# Shaping a nanobody against a Deinococcus GAD-like domain

The target is a GAD-like domain-containing protein from Deinococcus.

Target sequence: MSRLDEAIEMFREDFKPAKPFKSISEQGLNCLPEEWQAFFREVGIASRKDGFIWTVDPSDYTWLLELFDLDMTPVARNSFADFYMIDKTGTLYSFLPQYRQMDRASSNAILSIAALGTKSTTDDPETLKRHKIEMKAGHRTAYDTCYCLRPIIPLGGSEEESELYVGDVKAYLELIAQATS

Starting nanobody, numbered sequentially along the chain: QVQLVESGGGVVQPGRSLRLSCAASGSVSSIRVMGWYRQAPGKQRELVASIIVTSGITNYADSVKGRFTISRDNSKNTMYLQMNSLKPEDTAVYYCYANVSGPIKPGVPYNEKYWGQGTQVTVSS

In silico complex, binder last:
Amino acid sequence: MSRLDEAIEMFREDFKPAKPFKSISEQGLNCLPEEWQAFFREVGIASRKDGFIWTVDPSDYTWLLELFDLDMTPVARNSFADFYMIDKTGTLYSFLPQYRQMDRASSNAILSIAALGTKSTTDDPETLKRHKIEMKAGHRTAYDTCYCLRPIIPLGGSEEESELYVGDVKAYLELIAQATS
Amino acid sequence: QVQLVESGGGVVQPGRSLRLSCAASGSVSSIRVMGWYRQAPGKQRELVASIIVTSGITNYADSVKGRFTISRDNSKNTMYLQMNSLKPEDTAVYYCYANVSGPIKPGVPYNEKYWGQGTQVTVSS
């Protein structure tokens, strides 16, 4: 089994036999380096932990790149609209729009695919805790929705004190971009 | 660099009004959000009101909603806080605040925040 196949298998173990939401589009594949194309052909567009992490079709998120003037490709997000982006080499970065913060998460395409499948990369304990609280309260998110803070952090909100509501991810990030970009 | 200068503080009786001003100068075209925070003795600094400078979308603390109005005069780069129906619990130093956008660089979070010197508001009989 190749190192790429092993990295993909790590990720697939956490996507238990729930139906994938959809296959990645041809346009989405064309945004990706070869290793990430192989990943998306195997994994598709799906979620884990009841929508805590979504893989995303890059063609569905061209507006994100315009809003924040980014030259990277989104490959995943969490239920709070934090993103995992890749550069042209397939190296993974985290992007936190509310904080206007981008950090490198791994060092090449294969290691980045493996990293996306690990809890230490995707499962910040406090963020996962808040997700589980909302799930227990019956507040569900989907591919195009997220837990939104009201007020948003750039307007003086905080993760501790802001109200959470389920909202459209694009509309939420449009508001954040008005306050940060 | 952005400089913020508050004015308009003072001593007033309960039920009266005050208007605070915050004049911004320097690199003002980079300002995205302006707002007011206040700090009473022995308490943490808290948000009062904020505004997105381009769209005019506002946010207010629950304790001031309906009594305070934040606004901005874009031609003068000046933000205002109209404080009506003042209460003794509004007594605090009020700080003007601005958040400035910068480039997104991996590993270097950009978070330039600018604060004014503060203006005292005292509401007492």
């Amino acid at each position: 089994m190749s190192r790429l196949d092993e990295a993909i298998e790590m990720f697939r173990e956490d996507f238990k036999p729930a139906k994938p939401f959809k296959s990645i589009s041809e346009q989405g594949l064309n945004c990706l380096p070869e290793e990430w194309q192989a990943f998306f052909r195997e994994v598709g567009i799906a979620s884990r932990k009841d929508g805590f992490i979504w893989t995303v079709d890059p063609s569905d998120y061209t507006w994100l790149l315009e809003l924040f003037d980014l030259d990277m490709t989104p490959v995943a997000r969490n239920s709070f609209a934090d993103f995992y982006m890749i550069d042209k080499t397939g190296t993974l970065y985290s992007f936190l729009p509310q904080y206007r913060q981008m950090d490198r998460a791994s060092s090449n395409a294969i290691l980045s695919i493996a990293a996306l499948g690990t809890k230490s990369t995707t499962d910040d304990p406090e963020t996962l805790k808040r997700h589980k609280i909302e799930m227990k309260a019956g507040h569900r998110t989907a591919y195009d929705t997220c837990y939104c803070l009201r007020p948003i952090i750039p307007l003086g909100g905080s993760e501790e004190e802001s109200e959470l509501y389920v909202g459209d991810v694009k509309a939420y990030l449009e508001l954040i971009a008005q306050a940060t970009s | 660099q952005v400089q913020l200068v508050e004015s308009g503080g003072g001593v007033v009786q309960p039920g009266r009004s005050l208007r605070l001003s915050c004049a911004a100068s320097g690199s003002v075209s980079s300002i995205r959000v302006m707002g007011w925070y206040r700090q009473a003795p022995g308490k943490q600094r808290e948000l009062v009101a904020s505004i997105i400078v381009t769209s005019g979308i506002t946010n207010y603390a629950d304790s001031v909603k309906g009594r305070f109005t934040i606004s901005r005069d874009n031609s003068k780069n000046t933000m205002y806080l109209q404080m009506n129906s003042l209460k003794p619990e509004d007594t605090a130093v009020y700080y003007c605040y601005a958040n400035v956008s910068g480039p997104i660089k991996p590993g270097v979070p950009y978070n330039e925040k600018y604060w004014g010197q503060g203006t005292q508001v005292t509401v007492s009989s």

All structures and binding outcomes here are computed predictions, not measurements.

## CDR2 and the middle of CDR3

The first candidate gives the binder asparagine in place of Ser50, leucine in place of Pro103 and methionine in place of Pro106. In the starting template, Ser50 hydrogen-bonds to the backbone of target Leu155, Pro103 grazes target Arg100, and Pro106 rests on target Tyr93 and Met102. What word describes the predicted effect on binding?

Result: Decline, and a large one. No reliable pose emerges, so the damage cannot be traced to a particular change.

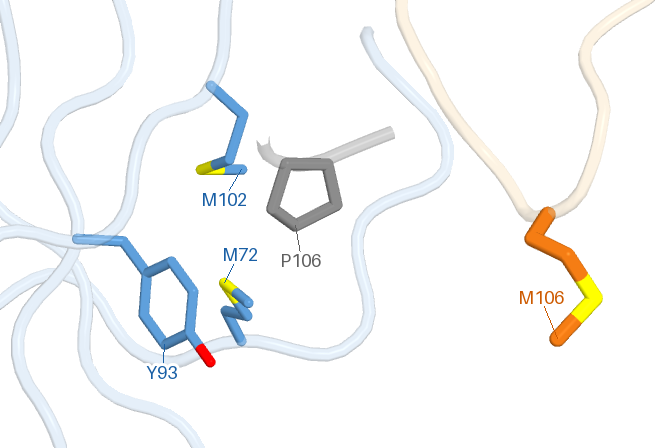
Methionine in place of Pro106, overlaid on the template's pose near target Tyr93 and Met102, with the old side chain gray, the new one orange and target residues blue. Only one of the repeated predictions is pictured each time, with dashes for its possible hydrogen bonds; the text follows the consensus of the predictions, so the two can differ.

Binder Ser55 hydrogen-bonds to target Gln178, Pro106 meets target Tyr93 and Met102, and binder Pro109 has no lasting partner. How does predicted affinity respond to histidine in place of Ser55, tyrosine in place of Pro106 and leucine in place of Pro109?

Result: Predicted affinity falls sharply, and the binder's placement becomes uncertain. Proline restricts the backbone, so removing two may loosen CDR3.

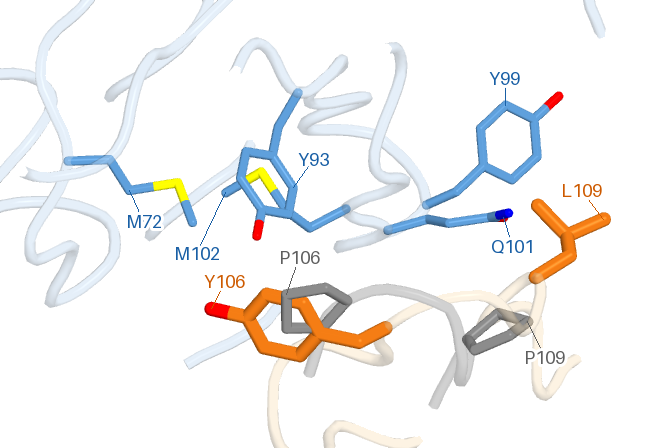
Tyrosine in place of Pro106 and leucine in place of Pro109, with target Tyr93, Tyr99 and Met102.

This candidate has tryptophan in place of Ile52, serine in place of Asn59 and leucine in place of Tyr110. Ile52 lies against target Leu155, Gln178 and Ala179; Asn59 touches target Pro151 and bonds to the Leu155 backbone; Tyr110 brushes target Tyr99 and Arg100. Do the changes compromise predicted binding?

Result: Yes, severely. No dependable pose is found. Tryptophan may be too bulky for the space isoleucine fills, though either other change could be responsible.

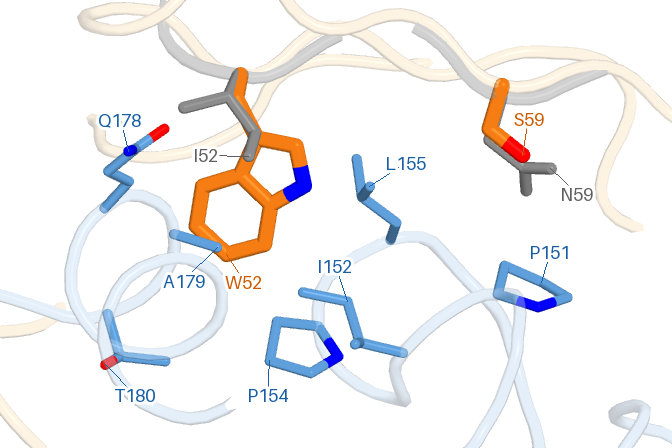
Tryptophan in place of Ile52 and serine in place of Asn59, overlaid on the template's pose near target Pro151, Leu155 and Gln178.

Binder Asn111, in CDR3, makes no consistent contact with the target. If you try glycine in place of Asn111, what outcome do you anticipate?

Result: A large predicted improvement, and this candidate becomes the template. Gly111 has no consistent contact either, but binder Ser101 now meets target Ser181 and binder Tyr110 settles against target Tyr99, while binder Gly107 loses its backbone bond to target Met102. Glycine's freedom may let the loop adopt a better-fitting shape.

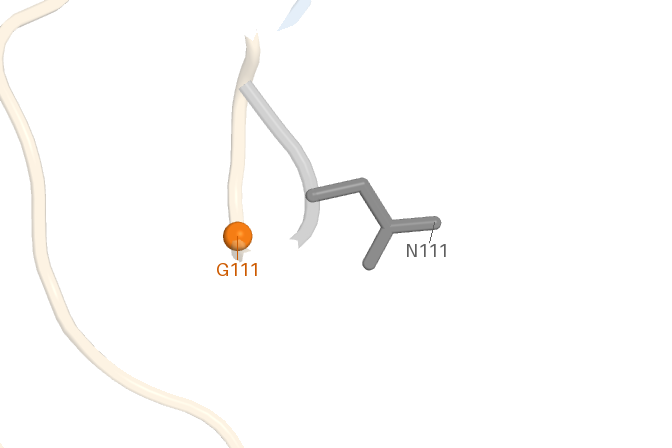
Glycine in place of Asn111, with no target residue near enough to draw.

Binder Thr54 skims target Gln178, and Ile57 skims target Leu155, Leu175 and Gln178. Binder Ile104 nestles among target Phe68, Leu70, Phe95 and Met102. With asparagine in place of Thr54, leucine in place of Ile57 and valine in place of Ile104, does predicted binding get stronger?

Result: No, it weakens greatly, leaving no trustworthy pose. The shorter valine may underfill that hydrophobic pocket, but it is not tested alone.

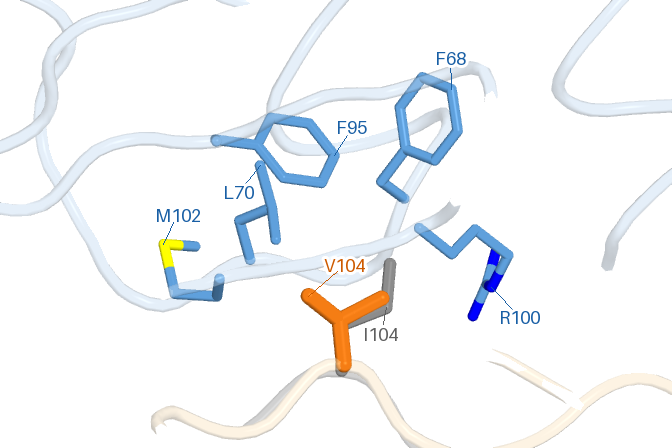
Valine in place of Ile104, with target Phe68, Leu70, Phe95 and Met102.

The backbone of binder Gly102 hydrogen-bonds to target Arg100. What does aspartate in place of Gly102 do to predicted binding?

Result: Decline. The backbone bond survives and binder Gly107 regains its bond to target Met102, but no salt bridge to the arginine appears. The contacts do not explain the loss.

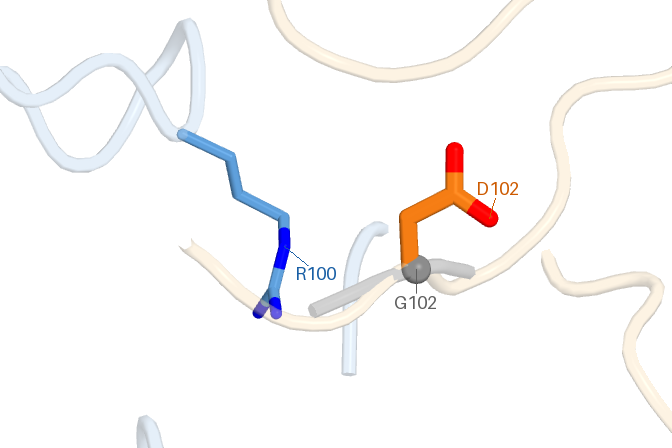
Aspartate in place of Gly102, beside target Arg100.

## The target's C-terminal end and the CDR3 loop

Consider leucine in place of Ile52, phenylalanine in place of Asn99 and glycine in place of Tyr110. Ile52 contacts target Leu155, Gln178 and Ala179; binder Asn99 has no regular partner; Tyr110 leans on target Tyr99 and Arg100. What happens to predicted affinity?

Result: Predicted affinity rises, and all three changes enter the template. The pose shifts. Leu52 keeps target Gln178 and Ala179, Phe99 reaches target Arg100, Pro154 and Thr180, and Gly110 bonds backbone to backbone with target Arg100.

In the binder's framework, Tyr37 gains hydrogen bonds to the backbone of target Leu155 and Gly156. Binder Arg32 gives up target Ala179 and its bond to target Ser181, and binder Leu47 leaves target Gly156. The new ring plausibly covers surface that asparagine leaves bare, although the credit belongs to the set.

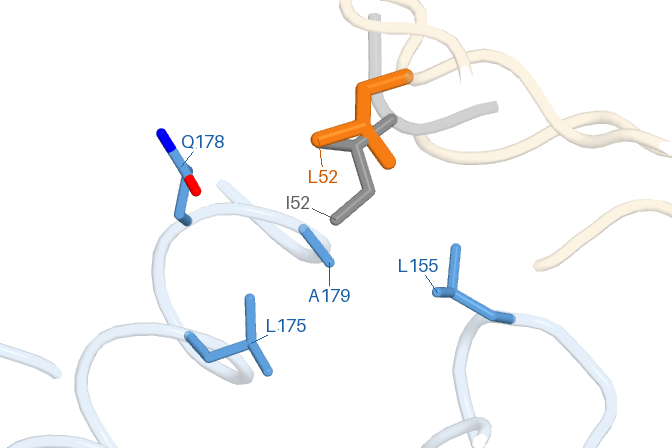
Leucine in place of Ile52, with target Leu155, Gln178 and Ala179.

Binder Thr54 now hydrogen-bonds to the backbone of target Ser181. Does serine in place of Thr54 compromise predicted binding?

Result: No, it roughly matches the template, which keeps threonine. Serine makes the same bond, suggesting that threonine's methyl group adds little.

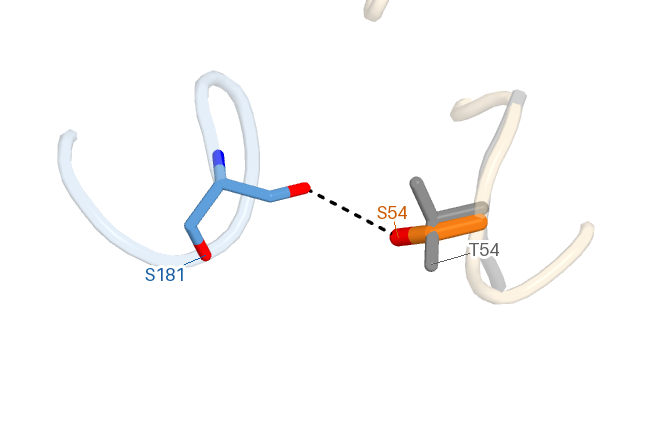
Serine in place of Thr54, beside target Ser181.

Binder Arg32 lies along target Thr180 and Ser181. Ile104 occupies the hydrophobic pocket beside target Arg100, and Pro106 sits on target Tyr93 and Met102. What do you anticipate from tyrosine in place of Arg32, leucine in place of Ile104 and tyrosine in place of Pro106?

Result: A steep decline in predicted binding, with no settled pose. All three newcomers offer hydrophobic surface, so shape may matter as much as greasiness.

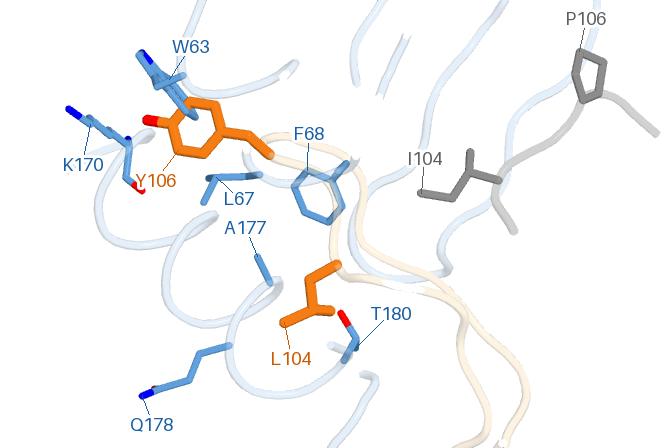
Leucine in place of Ile104 and tyrosine in place of Pro106, overlaid on the template's pose, with target Trp63, Leu67 and Phe68.

If the binder carries only aspartate in place of Pro106, the residue resting on target Tyr93 and Met102, does predicted binding strengthen?

Result: No, it becomes far weaker, and the binder cannot be placed reliably. Here position 106 alone is responsible. Since candidates with methionine or tyrosine there also fare badly, proline's compact, rigid ring is probably what suits this spot.

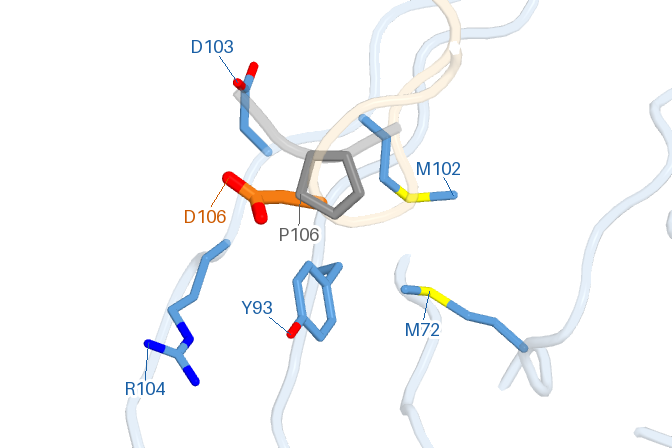
Aspartate in place of Pro106, overlaid on the template's pose near target Tyr93, Met102 and Asp103.

## The flanks of CDR3 and the target's Leu155 loop

This candidate has histidine in place of Arg32, leucine in place of Tyr97 and glutamine in place of Ile104. Arg32 touches target Thr180 and Ser181, and Ile104 fills its pocket. Tyr97 covers target Pro154, Leu155 and Gly156 and hydrogen-bonds to that loop's backbone. Which word sums up the predicted effect on binding?

Result: Decline. His32 keeps arginine's partners, while Leu97 retains only nonpolar contact with target Leu155 and Gly156. Gln104 hydrogen-bonds to target Arg100 and the Phe68 backbone but loses target Leu70 and Met102. These polar gains, and a salt bridge from binder Arg45 to target Glu161, apparently cannot repay the lost packing.

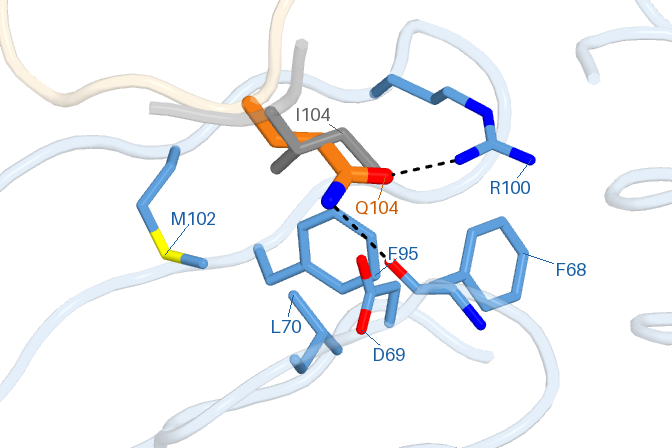
Glutamine in place of Ile104, with target Phe68, Phe95 and Arg100.

Binder Ser50 now only grazes target Leu155, while Arg32 lies by the target's C-terminus and Tyr97 holds the target's Leu155 loop. How does predicted affinity move with tyrosine in place of Arg32, phenylalanine in place of Ser50 and tryptophan in place of Tyr97?

Result: Predicted affinity falls. Tyr32 engages target Arg100 and Thr180, Phe50 meets target Leu155, and Trp97 covers the loop without hydrogen-bonding to it. The bridge from binder Arg45 to target Glu161 appears again, but binder Tyr37 loses its bonds to target Leu155 and Gly157, and Ile104 loses target Leu70. The added bulk may nudge these anchors out of position.

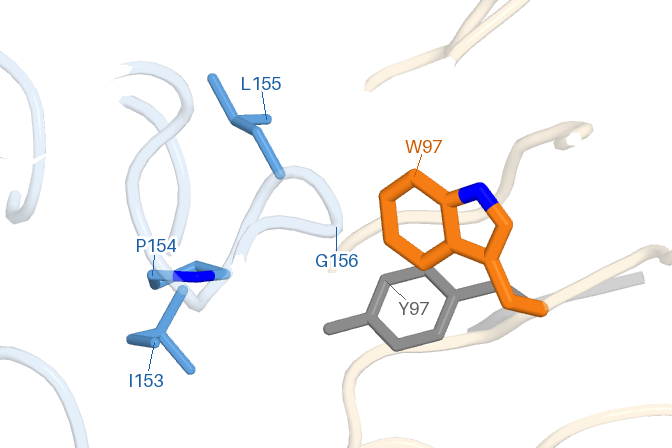
Tryptophan in place of Tyr97, with target Ile153 through Gly156.

Next come lysine in place of Arg32, phenylalanine in place of Tyr97 and alanine in place of Ser101. Arg32 and Tyr97 have the same contacts as before; Ser101 touches target Arg100 and bonds to the backbone of target Thr180. Is predicted binding compromised?

Result: No, it improves, and this candidate becomes the template. Lys32 touches target Thr180, Phe97 lies on target Leu155 and Gly156, and Ala101 stays against target Arg100. Binder Lys113 also reaches target Gly156. The hydrogen bonds of Tyr97 and Ser101 are gone, so they may do little more than repay the cost of shedding water. No one change can claim the gain.

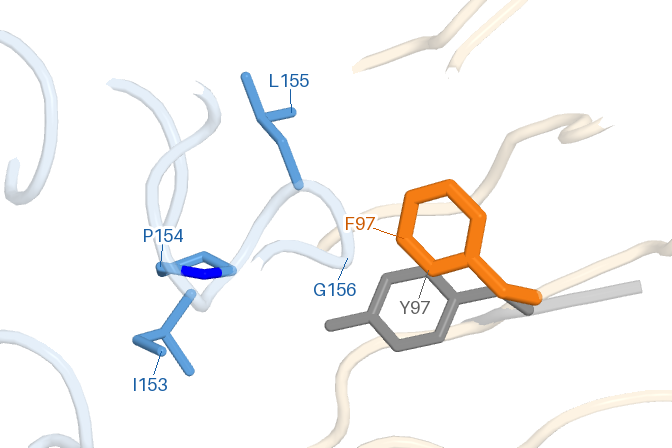
Phenylalanine in place of Tyr97, with target Ile153 through Gly156.

Binder Phe97 presses against target Leu155 and Gly156. What outcome do you expect from arginine in place of Phe97?

Result: A large decline in predicted binding. Arg97 finds no stable partner, the pose shifts, and binder Tyr37 loses its bonds to target Leu155 and Gly156. A flexible, charged side chain seems ill suited to a surface that accepts a flat, nonpolar ring.

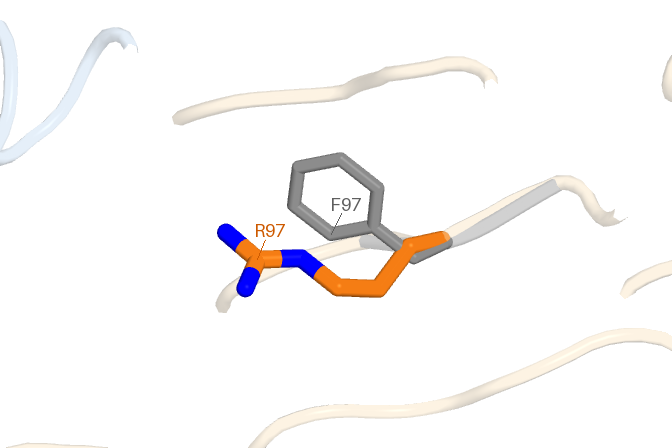
Arginine in place of Phe97, with the template overlaid on the new pose and no target residue near enough to draw.

Binder Phe97 contacts target Leu155 and Gly156, Phe99 spans target Pro154 and Thr180, and Ala101 touches target Arg100. With tyrosine in place of Phe97, asparagine in place of Phe99 and serine in place of Ala101, does predicted binding get stronger?

Result: No, it weakens markedly. The pose shifts, and although Ser101 regains its bond to target Thr180, neither Tyr97 nor Asn99 holds the target. Tyr97 and Ser101 both engage the target in an earlier template containing Phe99, which makes the loss of that ring the likeliest cause.

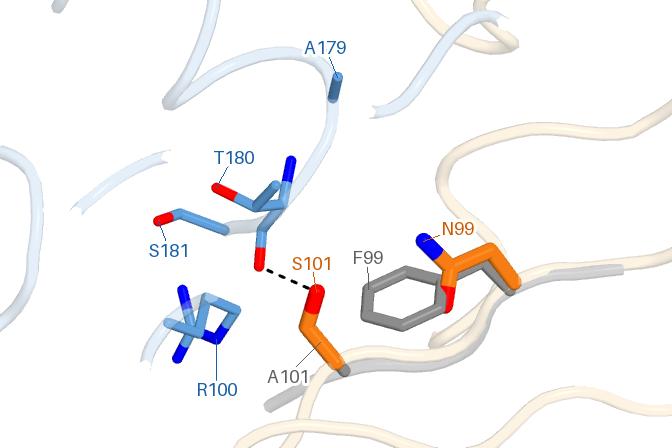
Serine in place of Ala101 and asparagine in place of Phe99, with the template overlaid on the new pose near target Arg100 and Thr180.

Binder Val33 sits against target Pro154 and Ala179. Gly102 brushes target Arg100, and Gly110 lightly touches target Tyr99 through Gln101. What verdict describes predicted binding with tryptophan in place of Val33, glutamine in place of Gly102 and isoleucine in place of Gly110?

Result: Decline, by a wide margin, with no credible pose. Every change adds bulk, so crowding or lost backbone freedom could be the cause.

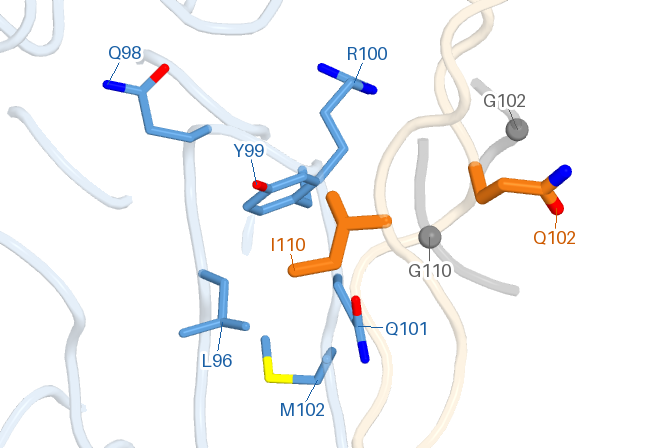
Isoleucine in place of Gly110 and glutamine in place of Gly102, overlaid on the template's pose near target Tyr99, Arg100 and Gln101.

## The whole interface

The best design carries Lys32, Leu52, Phe97, Phe99, Ala101, Gly110 and Gly111. It is predicted to bind far better than the start, with a confidently modelled interface.

Final sequence: QVQLVESGGGVVQPGRSLRLSCAASGSVSSIKVMGWYRQAPGKQRELVASILVTSGITNYADSVKGRFTISRDNSKNTMYLQMNSLKPEDTAVYYCFAFVAGPIKPGVPGGEKYWGQGTQVTVSS

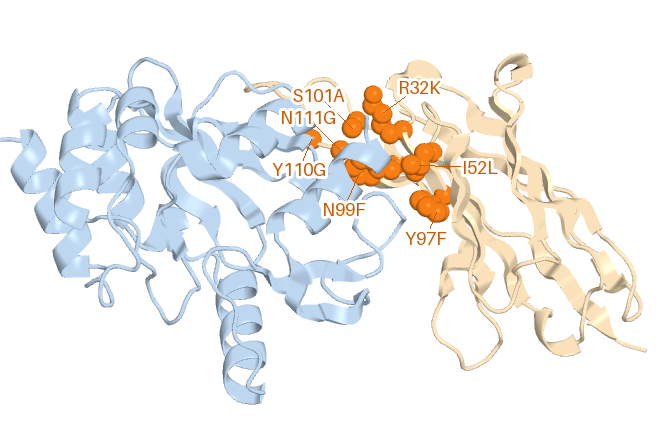
The final complex, with the target pale blue, the binder pale orange and side chains that differ from the start as orange spheres.

The predictions favor hydrophobic anchors in two regions. In one, binder Ile104 fills the pocket of target Phe68, Leu70, Phe95 and Met102, while a rigid Pro106 rests on target Tyr93 and Met102. In the other, the binder's aromatic Phe97 and Phe99 cover target Pro154 through Gly156, and binder Tyr37 and Lys113 hydrogen-bond to that loop's backbone.

They also favor modest aliphatic side chains at binder positions 33 and 52 against target Ala179, and a small hydroxyl residue at binder position 54 for target Ser181. Glycines at binder positions 102, 110 and 111 suit the stretch beside target Tyr99 and Arg100, where Gly111 ends up bonded to the Tyr99 backbone.

The predictions argue against aspartate at binder position 102 or 106 and arginine at 97. Less certainly, because those changes come in groups, they discourage replacing Ile104 or Phe99 and putting large rings at binder positions 33, 50 and 52. On this target, they tend to reward close nonpolar fit over extra hydrogen bonds or salt bridges.